Q: What are the two sequences?

A: The target is a sulfate transporter from Cellulomonas bogoriensis, possibly a single domain of it: MEEPGAVHLVLAGEIDLAVHDDLTSALEDAARSGRTVDVECSQVTFMDSSGLSALMWLSNVAAEPPVLRGAPQHLRDLLALTGSADAFTLP

The starting binder is a nanobody, numbered sequentially along its chain: QVQLAETGGGLVQPGGARTLSCAASESLGPSYTMGWYRQAPGKPRELVAEINSNRPPKYGDSLKGRFTISRDNAANTVNLQMNNLAPEDTALYYCNAKLYTPSSTNDYWGQGTQVTVSS

Structure prediction before any mutation:
């Protein structure tokens, strides 16, 4: 059985405006697919407001809450502080 | 530029009900999350309720199911039905619209409407 129908994205390192164009392009492509979006984020070391805005945009336009796999504690804390955790599935 | 105008505040007796309404100056699309926040004297501003196009509404932890948010896209309004009001609900209530883009979040706030619960 080959891989089923989710779009898989990997985020690593510092997520800020320096990576904005690549991040935006990837998220827009994922949203257009209409499929569940699964984001591996265990290697994210920092996320600023631009990265969070991109994830929230994705959550608002996607058909299902995006999955944030391996979310490190500082990202979980950021989501809690901003009231954003319910926008995602956090296994 | 989105402008938000709250109505419906005022004095209410304990156990009473009140509906707040927030009118937006233009039609808002699915990239917006709309909501109500409140701030009591000496306390930080806190989420009361928020609503977007794709998810169930989210409510603040302390509200115990007494408040209901709804969105009327034809009227460009977001309404907050508040039931069984108590003195601890006394606060300035603000309407908020958050526009998320892939690169930024823009916040728009109303001026607030006061709800005062006292006998």
């Amino acid at each position: 059985m080959e891989e089923p129908g989710a779009v898989h994205l990997v985020l690593a390192g510092e997520i800020d405006l320096a990576v904005h164009d690549d991040l935006t392009s990837a998220l827009e492509d994922a949203a257009r697919s209409g499929r569940t979006v699964d984001v591996e984020c265990s290697q994210v070391t920092f996320m600023d407001s631009s990265g969070l805005s991109a994830l929230m945009w994705l959550s608002n336009v996607a058909a299902e809450p995006p999955v944030l796999r391996g979310a490190p504690q500082h990202l979980r804390d950021l989501l809690a502080l901003t009231g954003s955790a319910d926008a995602f599935t956090l296994p | 530029q989105v402008q938000l105008a709250e109505t419906g505040g005022g004095l209410v007796q304990p156990g009473g009900a009140r509906t707040l309404s927030c009118a937006a100056s233009e039609s808002l699309g699915p990239s917006y999350t709309m909501g109500w926040y409140r701030q009591a004297p000496g306390k930080p501003r806190e989420l009361v309720a928020e609503i977007n196009s794709n998810r169930p509404p989210k409510y603040g932890d302390s509200l115990k199911g007494r408040f209901t948010i709804s969105r009327d896209n034809a009227a460009n309004t977001v309404n907050l039905q508040m039931n069984n009001l108590a003195p601890e609900d006394t606060a300035l209530y603000y309407c908020n619209a958050k526009l998320y883009t892939p690169s930024s979040t823009n916040d728009y706030w109303g001026q607030g409407t006061q709800v005062t619960v006292s006998s």

Q: Where does it sit?

A: On a largely helical surface. CDR3 meets the target's His20, Thr24, Ser53, Met56 and Trp57, while CDR1 and CDR2 gather around target Asn60, with CDR2 also reaching Pro65 and Asp86. All structures and binding outcomes here are predictions from modeled complexes, not measurements.

Q: Do histidine in place of the binder's Arg55 and leucine in place of Ser103 improve recognition?

A: No, predicted recognition worsens. Arg55, in CDR2, hydrogen-bonds to the backbone of target Ser59 and rests on Pro65; Ser103, in CDR3, lies against target His20. Histidine may lack arginine's reach, but this candidate has no reliable pose, and either substitution could be responsible.

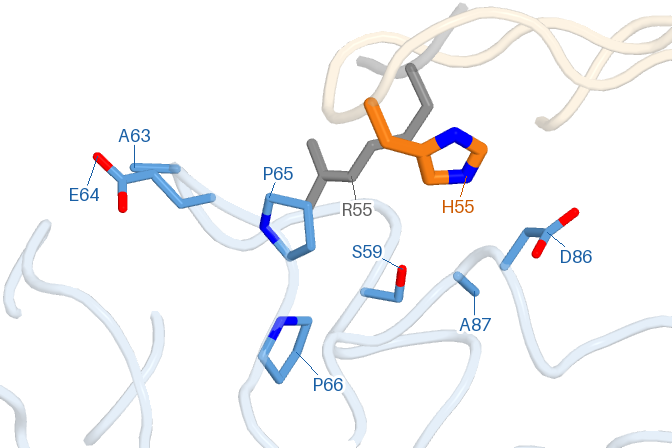
Histidine in place of Arg55 near target Ser59 and Pro65, with the old side chain gray, the new one orange and target residues blue. Dashes in these pictures mark polar contacts in a single prediction; the text counts only contacts that most of the models share.

Q: Is binding diminished with aspartate in place of Tyr100 and alanine in place of Pro102?

A: Yes, predicted binding is diminished. In CDR3, Tyr100 covers target Met56 and Trp57, and Pro102 touches Thr24 and Trp57. The new contacts are uncertain, but both replacements offer less nonpolar surface to a largely hydrophobic patch.

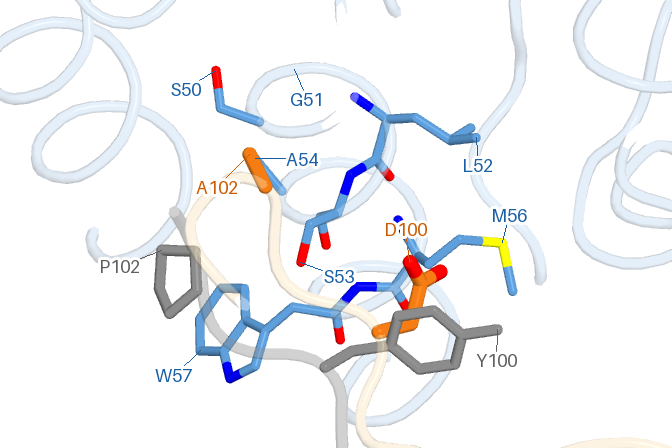
Aspartate at 100 and alanine at 102, laid onto the earlier pose near target Met56 and Trp57.

Q: Do lysine in place of Tyr32 and tyrosine in place of Arg55 give better affinity than the current lead has?

A: No, poorer predicted affinity. Tyr32, in CDR1, only grazes target Asn60, so losing arginine's hydrogen bond is a tempting explanation. Without a dependable pose, though, a structural role for Tyr32 remains possible.

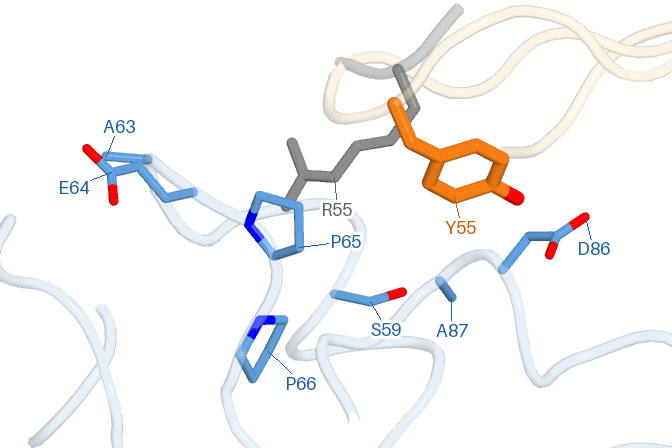
Tyrosine in place of Arg55 near target Ser59 and Pro65.

Q: What is the net effect of tyrosine in place of Pro102?

A: A net loss in predicted binding. Proline fits against target Thr24 and Trp57 and restricts the loop's backbone. Tyrosine gives up that restraint and brings a large ring with a polar tip; where it settles is unresolved.

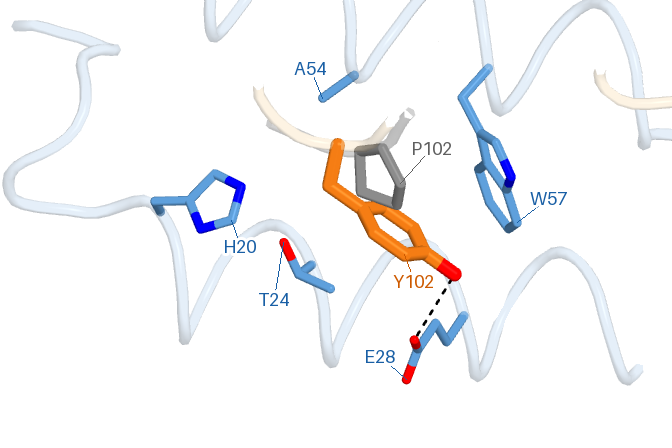
Tyrosine in place of Pro102 near target Thr24, Glu28 and Trp57.

Q: With valine in place of Arg55 and histidine in place of Tyr100, is affinity lost or gained?

A: The candidate is predicted to lose affinity, and its placement is unclear. Valine's side chain cannot hydrogen-bond to target Ser59, and histidine offers Met56 and Trp57 a smaller, more polar ring. Either could matter.

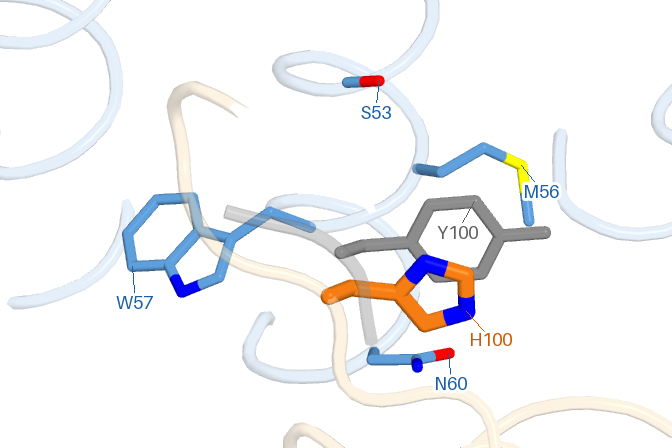
Histidine in place of Tyr100 near target Met56 and Trp57.

Q: Would you expect lysine in place of Ser103 and alanine in place of Ser104 to help engagement?

A: Yes, the prediction is that they help, and this becomes the current lead. Lysine lies against target His20, as serine did. Position 104 bonds to target Ser53 through its backbone, so alanine preserves that link. These unchanged contacts do not explain the gain.

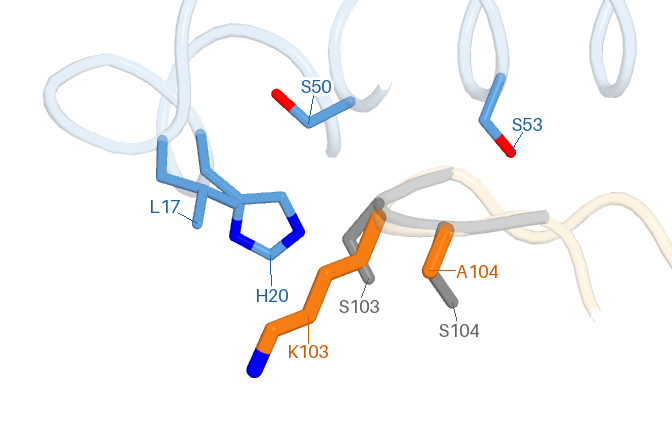
Lysine at 103 and alanine at 104 near target His20 and Ser53.

Q: Do asparagine in place of Tyr100 and leucine in place of Pro102 improve recognition?

A: No, predicted recognition worsens sharply, with no trustworthy pose. Both original residues touch target Trp57. Leucine stays hydrophobic but frees the backbone, while asparagine removes an aromatic face, so the pair may disturb both shape and packing.

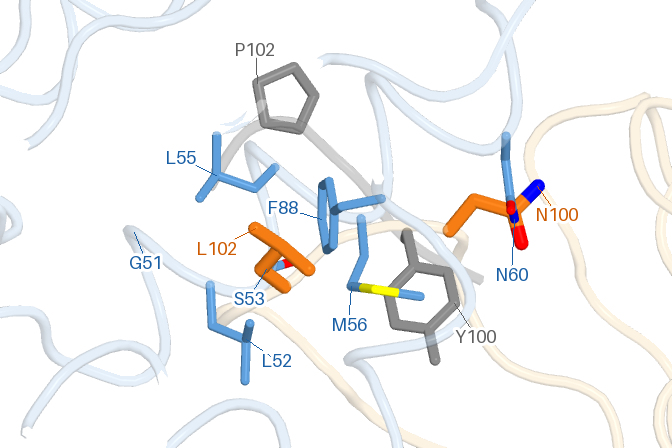
Asparagine at 100 and leucine at 102, laid onto the earlier pose near target Ser53, Met56 and Asn60.

Q: Is binding diminished with methionine in place of Pro102?

A: Yes, it is diminished in the prediction. Methionine keeps the contacts with target Thr24 and Trp57, reaches Glu28 and adds a backbone hydrogen bond to His20. Extra contacts evidently need not help; perhaps trading a rigid residue for a flexible one costs more than they return.

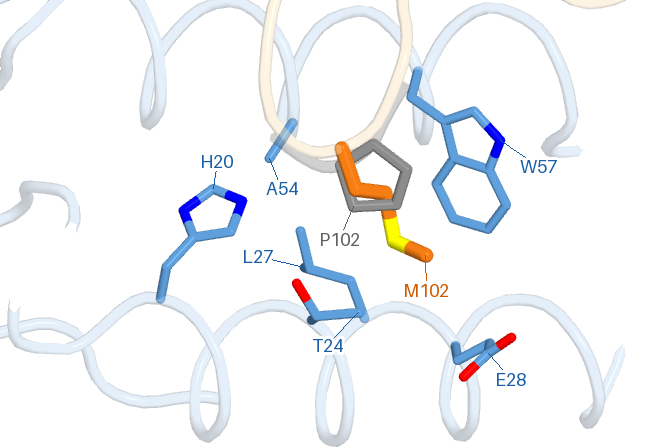
Methionine in place of Pro102 near target His20, Thr24, Glu28 and Trp57.

Q: Do glycine in place of Pro102 and proline in place of Thr105 give better affinity than the current lead has?

A: No, far poorer predicted affinity, and no settled pose. Glycine leaves no side chain for target Thr24 and Trp57. Thr105, in CDR3, bonds to target Ser53 through both backbone and side chain, and proline has neither an amide hydrogen nor a hydroxyl to offer.

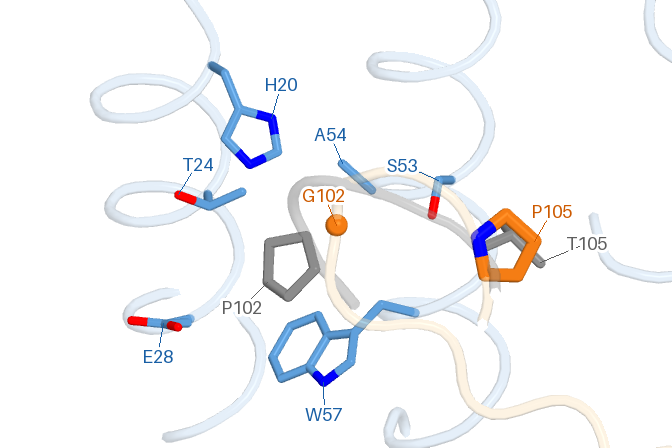
Glycine at 102 and proline at 105 near target Thr24, Ser53 and Trp57.

Q: What is the net effect of tyrosine in place of Arg55 and lysine in place of Tyr100?

A: A large net loss in predicted binding. The arginine that bonds to target Ser59 is gone, and a charge replaces the ring on Met56 and Trp57. Both are plausible causes, though the new arrangement is undetermined.

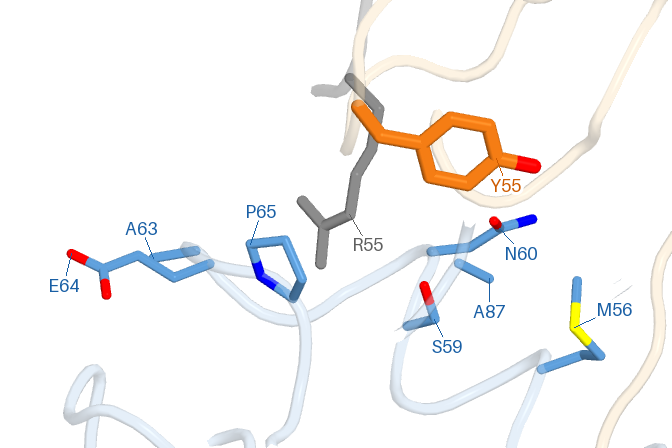
Tyrosine in place of Arg55, laid onto the earlier pose near target Ser59 and Pro65.

Q: With tyrosine in place of Lys103 and aspartate in place of Thr105, is affinity lost or gained?

A: Much predicted affinity is lost, and no clear pose emerges. Tyrosine puts a bulky ring where lysine meets target His20. Aspartate exchanges threonine's hydroxyl for a charge that may be costly to bury beside target Ser53.

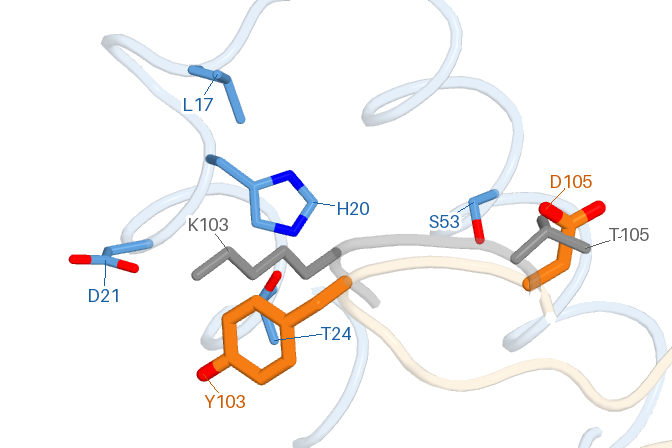
Tyrosine at 103 and aspartate at 105 near target His20 and Ser53.

Q: Would you expect glutamine in place of Ser31 and phenylalanine in place of Asn54 to help engagement?

A: No, they are predicted to hinder it greatly. Ser31, in CDR1, bonds through its backbone to target Asn60; Asn54, in CDR2, bonds to the backbone of target Asn60 and Ala62. Larger residues might crowd this helix end, but the model is too uncertain to tell.

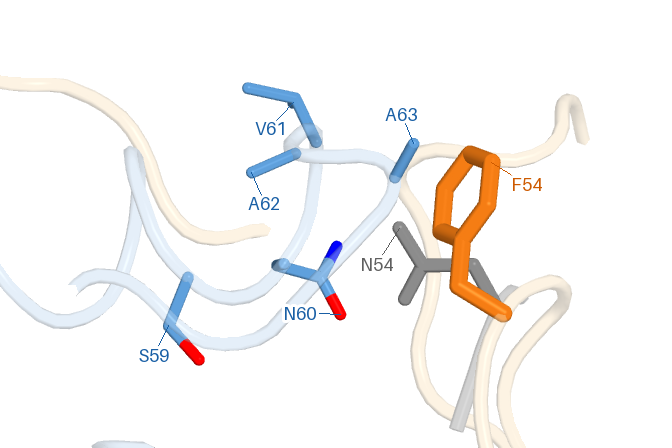
Phenylalanine in place of Asn54 near target Asn60, Val61 and Ala62.

Q: Do isoleucine in place of Asn54 and alanine in place of Lys58 improve recognition?

A: No, predicted recognition is far worse, with no reliable placement. Isoleucine cannot make asparagine's side-chain hydrogen bonds. Alanine removes a CDR2 salt bridge to target Asp86 and a bond to the backbone of Gly83. The two effects cannot be separated.

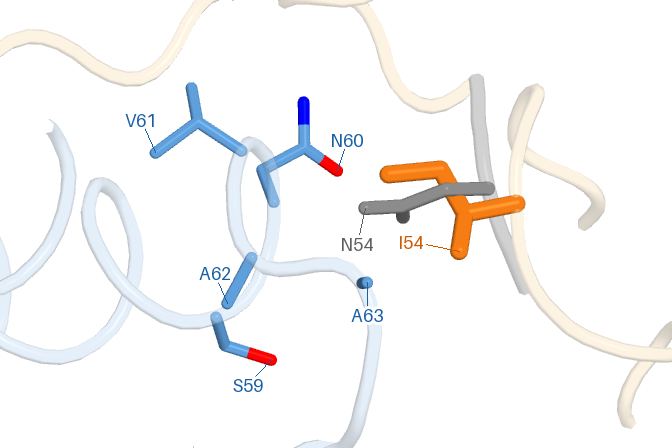
Isoleucine in place of Asn54 near target Asn60, Val61 and Ala62.

Q: Is binding diminished with glutamate in place of Pro30?

A: No, predicted binding is enhanced, making this the current lead. Proline, in CDR1, hardly reaches target Asn60, whereas glutamate hydrogen-bonds to Trp57 and lies against Trp57 and Val61. Its polar tip and short hydrocarbon stem seem suited to tryptophan's edge. Binder Ser31 also gains contact with Trp57 and now bonds to Asn60 by its side chain instead of its backbone, while binder Thr33 loses its bond to Asn60.

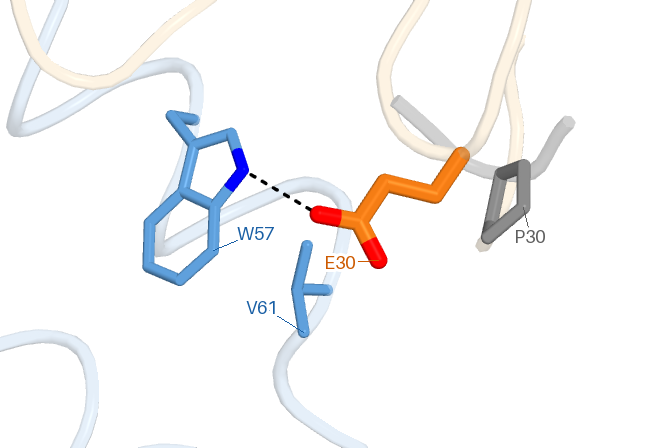
Glutamate in place of Pro30 near target Trp57 and Val61.

Q: Does aspartate in place of Tyr100 give better affinity than the current lead has?

A: No, far poorer predicted affinity, with no dependable pose. This substitution isolates position 100: a small, charged residue presumably cannot replace a broad ring against target Met56 and Trp57.

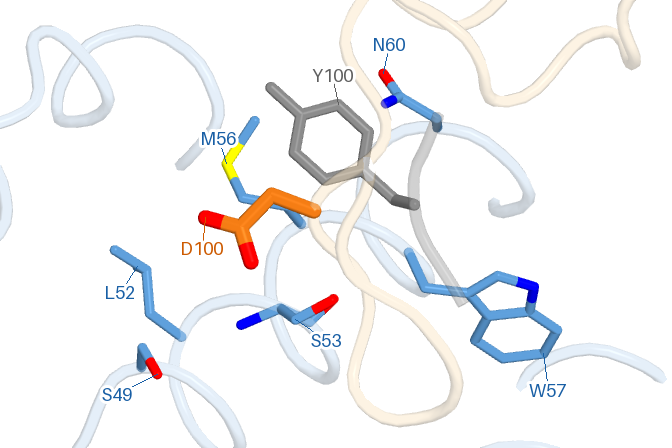
Aspartate in place of Tyr100, laid onto the earlier pose near target Met56 and Trp57.

Q: What is the net effect of valine in place of Asn54 and phenylalanine in place of Pro102?

A: A net gain in predicted binding, and both enter the current lead. Valine trades contact with target Asn60 and a bond to Ala62 for packing against Val61 and Ala62. Phenylalanine gives up a backbone bond to target His20 but extends beyond Thr24 and Trp57 to Leu27, Glu28 and Ala54.

Elsewhere, binder Ser31 moves its bond from Asn60 to Trp57's backbone, Arg55 gains contact with Ala63, Tyr100 reaches Asn60, and Lys58 releases Gly83. A rigid, wholly nonpolar ring may suit the space between helices better than tyrosine or methionine, but those were in earlier backgrounds, and valine may account for the gain.

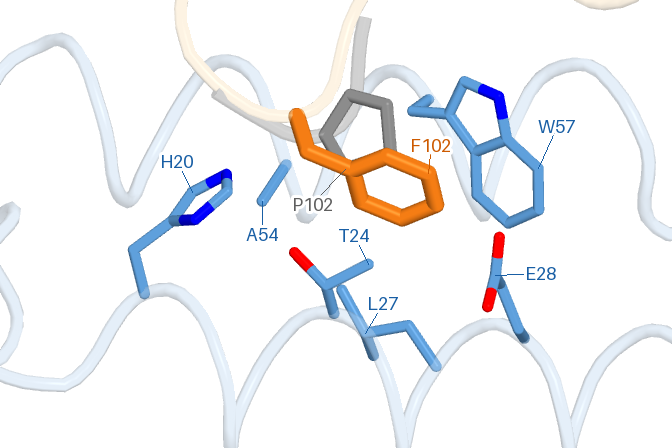
Phenylalanine in place of Pro102 near target Thr24, Leu27, Ala54 and Trp57.

Q: With glycine in place of Ser31 and lysine in place of Arg55, is affinity lost or gained?

A: Predicted affinity drops steeply, and the pose is unresolved. Glycine removes the hydroxyl that bonds to target Trp57's backbone. Arg55 now bonds to target Ser59 and Ala62 and lies along Ala63, Glu64 and Pro65; lysine keeps the charge but lacks the flat, multiply bonding guanidinium group.

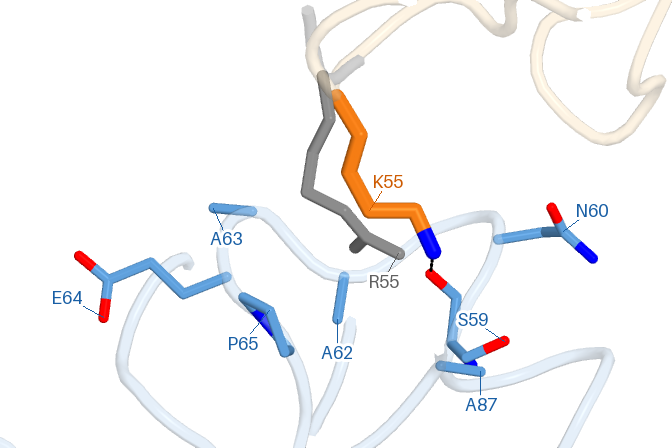
Lysine in place of Arg55 near target Ser59, Ala62 and Pro65.

Q: Would you expect lysine in place of Ser31 and arginine in place of Tyr32 to help engagement?

A: No, they should hinder it severely, according to the prediction. Ser31 sits against target Trp57, while Tyr32 only brushes Asn60. Two long, positive side chains may crowd or reshape CDR1, though no reliable pose confirms it.

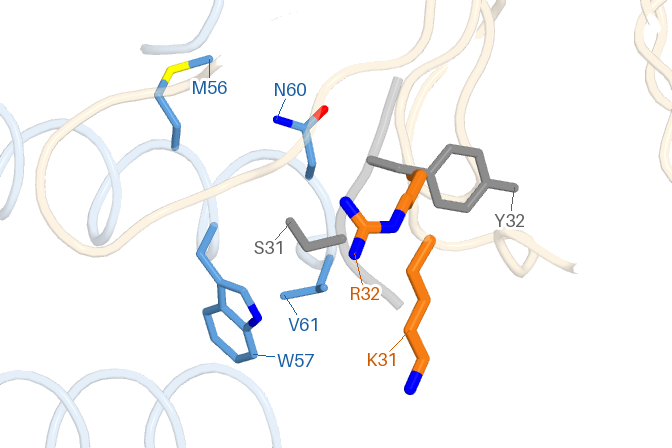
Lysine at 31 and arginine at 32, laid onto the earlier pose near target Trp57 and Asn60.

Q: Which candidate is best overall?

A: The one carrying Glu30, Val54, Phe102, Lys103 and Ala104. Its predicted binding is far better than the starting binder's, with moderate confidence in the interface.

Its sequence is: QVQLAETGGGLVQPGGARTLSCAASESLGESYTMGWYRQAPGKPRELVAEINSVRPPKYGDSLKGRFTISRDNAANTVNLQMNNLAPEDTALYYCNAKLYTFKATNDYWGQGTQVTVSS

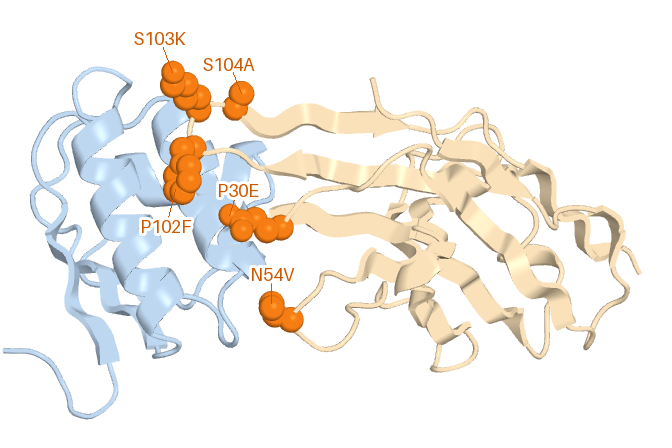
The whole final complex, with the target pale blue, the binder pale orange and side chains that differ from the start as orange spheres.

Q: What does this target want from a binder?

A: The predictions favor surrounding target Trp57, with an aromatic Tyr100, a small Ser31 and a hydrogen-bonding Glu30. They favor Phe102 between the helices together with a compact, nonpolar Val54 beside target Val61, and Lys103 against target Leu17 and His20 together with Ala104. Neither pair's benefit is assigned to one member.

The favored design also keeps its polar anchors: Arg55 at target Ser59 and the following loop, Asn52 at Asn60, Lys58 at Asp86, and the backbones of binder residues 101, 104 and 105, plus Thr105's hydroxyl, at Ser53.

The clearest things to avoid are aspartate at 100 and tyrosine or methionine alone at 102. Every candidate replacing Arg55, Ser31, Tyr32, Lys58 or Thr105 also fares worse in the predictions, although always with a second substitution that may share the blame.